Mutating a minibinder against a Chitinophaga TPM domain-containing protein

Target, the TPM domain-containing protein (possibly just one domain of it): MSLFSFRKKELFNEEERNRVIQAIRQAERLTSGEIRLFVENRCEYVDPMDRAREAFLSLGMDKTKQRNAVLLYIALRDHQFAILGDQGIHEKVGTDFWQREAMLLREHFSSNRIIEGIEVCVKEIGESLLHYFPYESGDANELPDDIVFGR

Starting minibinder: MERGKDKEIDREIRVDEDEFDEEIVRLARELVRRFDEENLRKVRLRIIAPNGSLFELLIYRDDDGLFAFPIPWDFSPDSLEELEEELEEE

Every structure and binding effect described here is computed, and none is measured by experiment.

Consider the binder mutation S76Q. Does it raise, lower or preserve predicted binding to the target?

Prediction: It lowers it sharply. Loop residue S76 only grazes the target's S110, yet glutamine leaves no reliable model of the complex. So faint a contact does not explain the loss. The starting design remains the parent sequence, the best so far, on which each step builds.

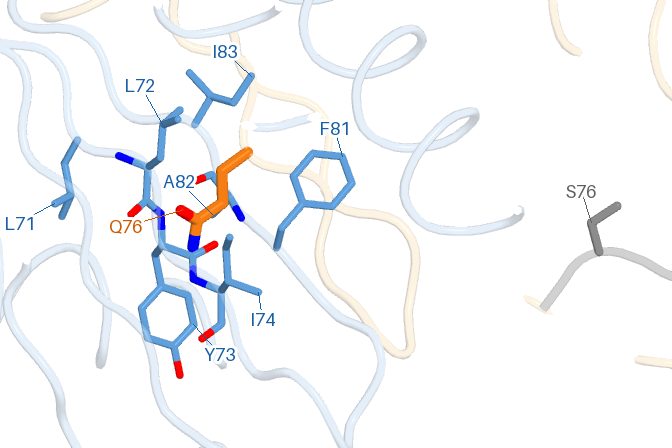
S76Q is shown with target residues Y73, I74 and F81, with the old side chain gray, the new one orange and the target blue. These views use one predicted model apiece and draw its polar contacts as dashes; the text follows the consensus of the predictions, so the two can differ.

How does F69V affect the computed thermodynamic favourability of binding?

Prediction: It goes down steeply. F69, in the binder's fourth strand, pairs backbones with the target's I83 and rests against target T95, W98 and Q99. With valine, the binder cannot be placed reliably. Valine suits strands but is probably too small to cover this patch.

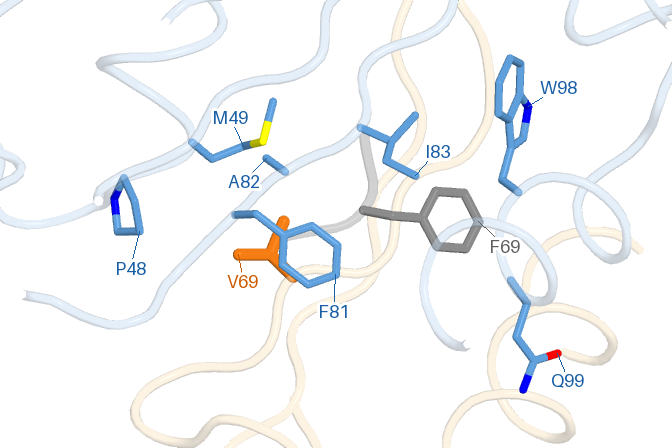
F69V is shown with the target's I83, W98 and Q99.

Following W73P, how does the binder's predicted binding compare with the parent sequence's?

Prediction: It binds much worse. Loop residue W73 nestles among the target's I74, H79, Q80, F81 and F109, hydrogen bonding to the backbones of H79 and F109. Proline has neither the broad ring nor an NH to donate, which may be why no dependable pose emerges.

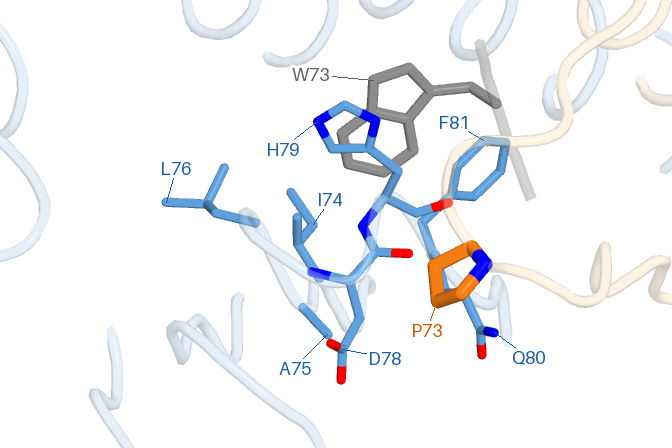
W73P is shown with the target's I74, H79, Q80 and F81.

Consider D74L. Is binding expected to rise, fall or hold?

Prediction: It falls greatly, leaving the binding mode uncertain. D74 hydrogen bonds to the target's S110 through its backbone, which leucine could also do, so that contact offers no explanation. Aspartate may help shape this binder loop.

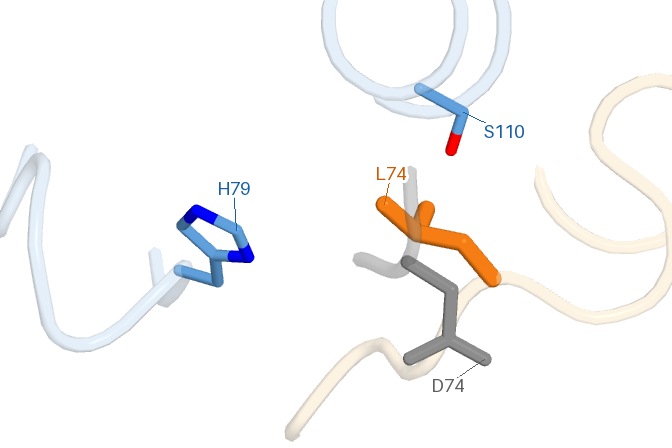
D74L is shown with the target's H79 and S110.

What does W73L do to the modelled favourability of binding?

Prediction: It drops heavily, with no trustworthy pose. Leucine keeps the backbone NH that proline lacks and is hydrophobic, but that is not enough. The site appears to need tryptophan's size, and perhaps its ring NH for the bond to the target's F109.

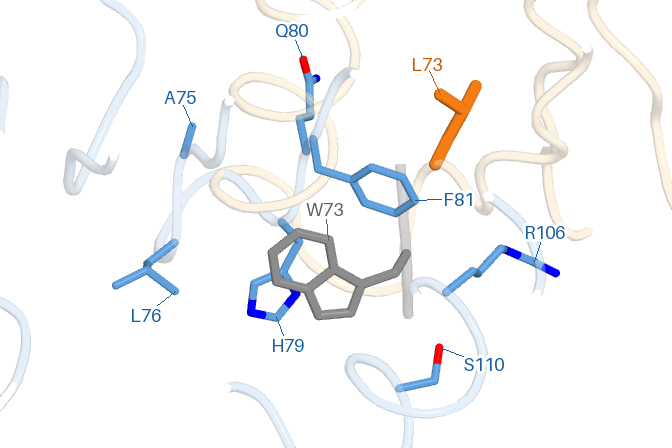
W73L is shown with the target's H79, Q80 and F81.

After P70F, how does predicted binding compare with that of the parent sequence?

Prediction: It is far stronger. In the binder's fourth strand, P70 touches only the target's M49, whereas phenylalanine also reaches P48, Q80, F81 and A82. Elsewhere, binder F55 comes to rest on target R106. The ring probably buries more surface, and removing proline may make the strand more regular. P70F joins the parent sequence.

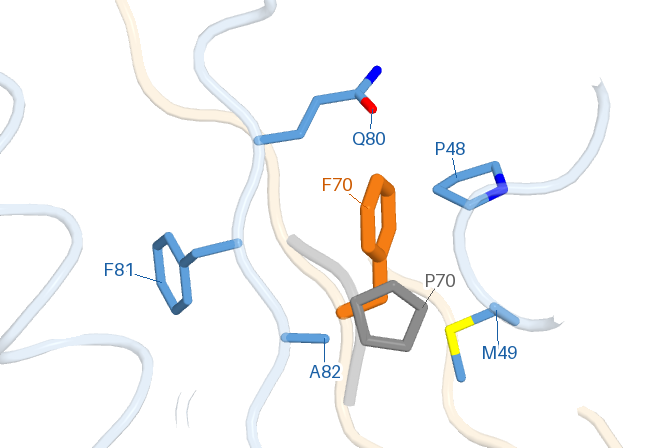
P70F is shown with the target's P48, M49, Q80, F81 and A82.

Consider F67Y/S79A. Does the pair raise, lower or preserve computed binding?

Prediction: It lowers it. Binder strand residue F67 lies against the target's H90, T95 and W98. Tyrosine keeps the backbone bond to target G85 but packs only on H90. In the binder's third helix, S79 skims target H79, while alanine settles on S111. The added hydroxyl may fit poorly at 67, though the two effects cannot be separated. Neither mutation is kept.

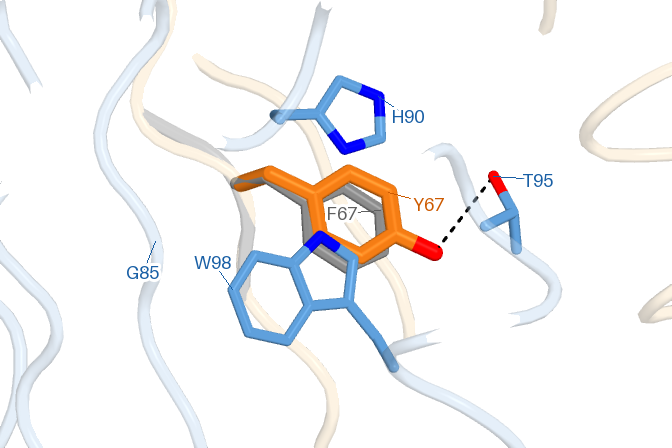
F67Y is shown with the target's G85, H90, T95 and W98.

How is the predicted favourability of binding affected by F67N?

Prediction: It goes far down, and no convincing complex is found. Small, polar asparagine is unlikely to replace phenylalanine against the target's H90, T95 and W98. Together with the tyrosine result, this suggests a preference for a nonpolar ring.

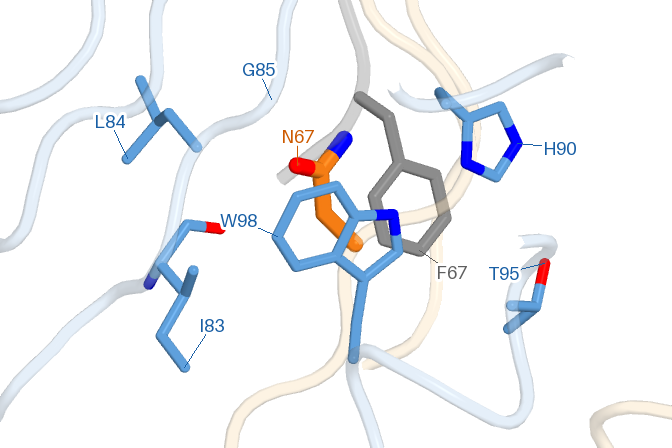
F67N is shown with the target's H90, T95 and W98.

Following F69D, how does the binder fare against the parent sequence in the model?

Prediction: It binds much worse and has no settled pose. In this parent, F69 contacts the target's W98, Q99 and A102. Aspartate, like valine, probably leaves that space underfilled, and it adds a charge that is costly to bury.

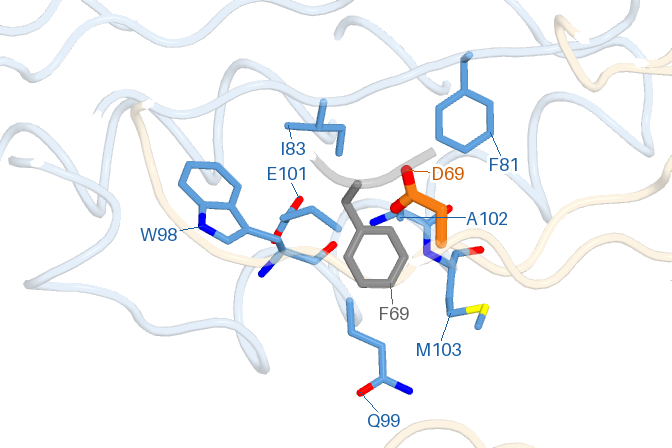
F69D is shown with the target's W98, Q99 and A102.

Consider W73L with F70 now in place. Does predicted binding rise, fall or hold?

Prediction: It falls sharply, again without a reliable pose. Here W73 touches the target's L76 as well as its earlier partners. The gain at binder position 70 apparently cannot make up for losing the tryptophan.

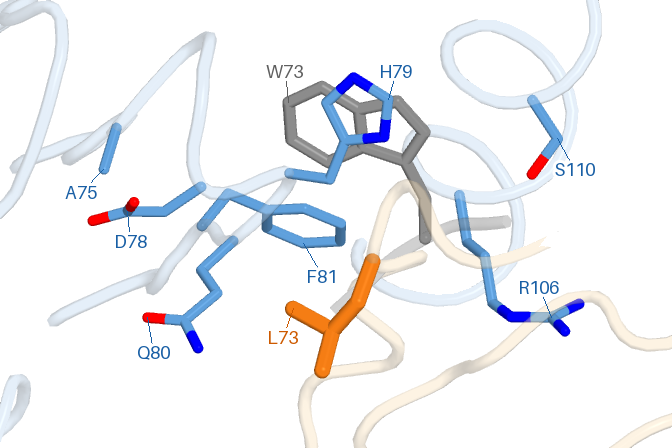
W73L is shown with the target's H79, F81 and R106.

How does the computed favourability of binding respond to I71M?

Prediction: It goes up. At this binder strand position, both residues pair backbones with the target's F81 and pack against F81, A102, M103 and R106. The unchanged partners do not explain the gain, though flexible, unbranched methionine may fit among them more snugly. I71M is carried forward.

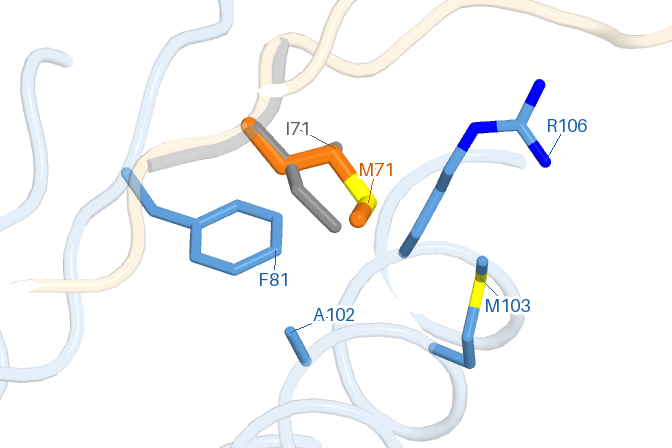
I71M is shown with the target's F81, A102, M103 and R106.

Following R29K/Y60F, how does expected binding compare with the parent sequence's?

Prediction: It is much weaker, and the binder's placement becomes uncertain. R29, in the binder's second helix, brushes the target's Q99, while Y60, in its third strand, rests on target M49. Both changes are conservative, and these contacts neither account for the loss nor single out its cause.

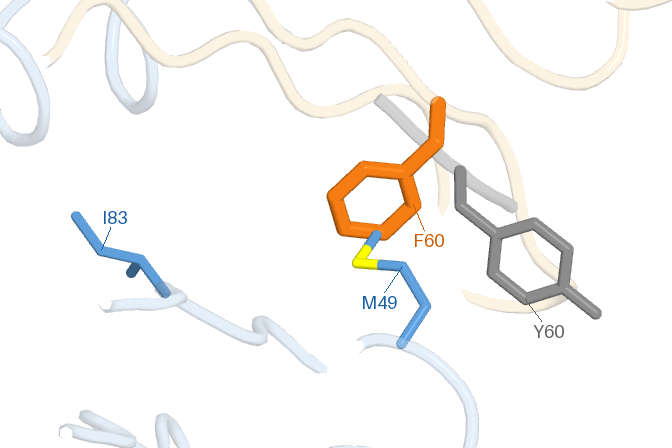
Y60F is shown with the target's M49 and I83.

Consider F67N/F70M. Does it raise, lower or preserve modelled binding?

Prediction: It lowers it greatly, with no credible pose. The binder gives up the ring facing target H90, T95 and W98 and the ring facing P48, M49 and A82. F67N alone already causes a large predicted loss, so this step says little about methionine at 70.

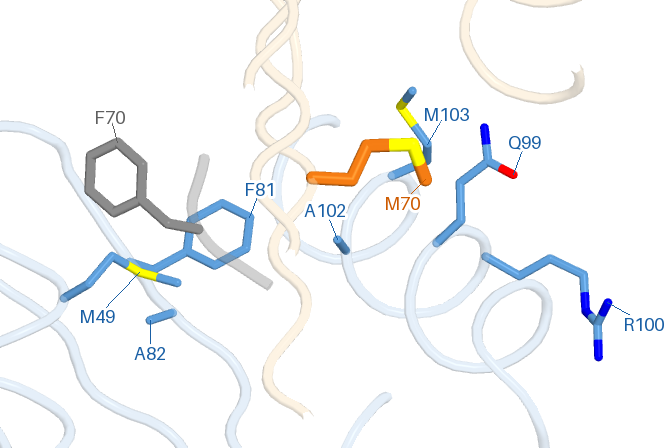
F70M is shown with the target's M49, F81 and A82.

What happens to the predicted favourability of binding with K42M/F75Q?

Prediction: It goes down steeply, and the complex cannot be modelled reliably. Binder strand residue K42 makes only glancing contact with the target's D47, and loop residue F75 has no consistent partner. The contacts leave the result unexplained; either residue might support the binder's own structure.

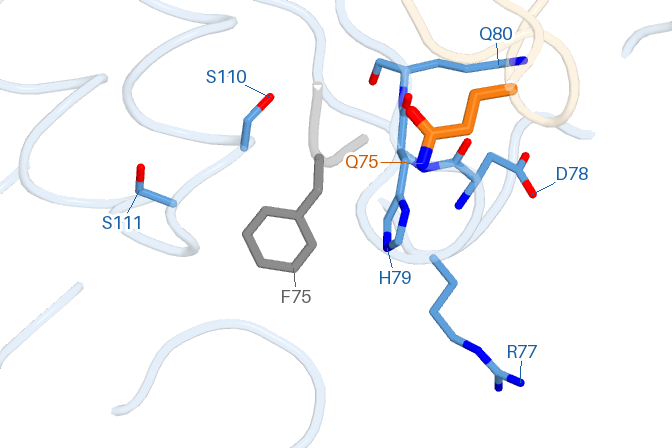
F75Q is shown with the target's H79, Q80 and S110.

After Y60E/L83I, how does the binder compare with the parent sequence in computed binding?

Prediction: It binds better. Like tyrosine, E60 packs on the target's M49, and it adds a salt bridge to target R53, despite lying near the similarly charged D47. Helix position 83 of the binder has no lasting target contact either way. Binder F35 and F75 also gain contacts with target T95 and H79, respectively. The salt bridge is a plausible cause, but neither mutation is tested alone. Both enter the parent sequence.

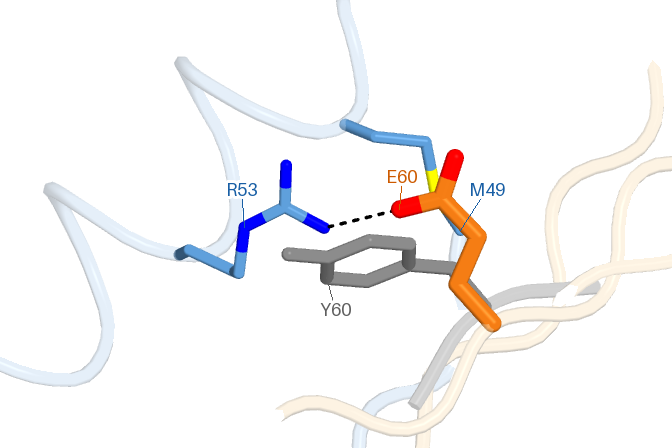
Y60E is shown with the target's M49 and R53.

Consider D21E/P72D. Is binding predicted to rise, fall or hold?

Prediction: It stays about the same. In the binder's second helix, D21 has no regular partner, but the longer glutamate forms a salt bridge with the target's R106. Strand position 72 only skims target H79, Q80 and R106 as either residue. Binder D74 gains contact with H79, while F35 loses target T95, D36 loses its bond to the T95 backbone, and F55 loses M103. Gains and losses may cancel, and the pair is not adopted.

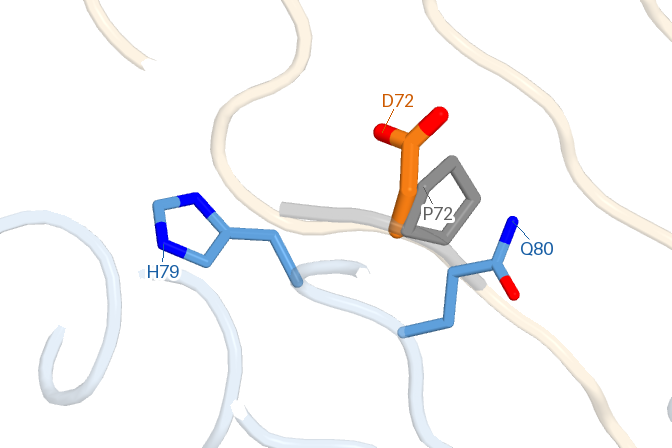
P72D is shown with the target's H79 and Q80.

The best design carries Y60E/P70F/I71M/L83I and is predicted to bind far better than the start, with a confidently modelled interface.

Its sequence is: MERGKDKEIDREIRVDEDEFDEEIVRLARELVRRFDEENLRKVRLRIIAPNGSLFELLIERDDDGLFAFFMPWDFSPDSLEEIEEELEEE

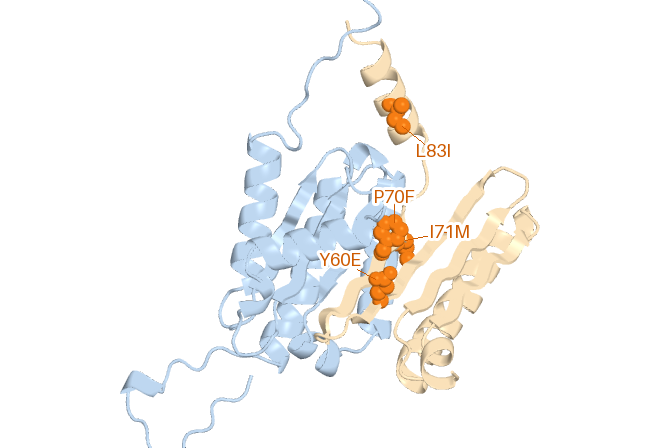
The final complex is shown with the target pale blue, the binder pale orange and the side chains that differ from the start as orange spheres.

What, then, does this target want from a binder?

The predictions favor a strand that pairs with the target's backbone at G85, I83 and F81 and carries large nonpolar side chains. On the binder, that means F67 against target H90, T95 and W98; F69 against W98, Q99 and A102; F70 against P48 and M49; and M71 against F81, A102, M103 and R106. Just beyond the strand, they favor tryptophan at 73, beside target H79, F81 and F109. Glutamate at binder position 60, facing target R53, is favored too, though only tested alongside L83I.

The predictions argue against small or polar replacements for binder F67 and F69, proline at 70, and proline or leucine at 73. They also call for care in the loop that follows, where D74L and S76Q each bring large computed losses despite little side-chain contact with the target.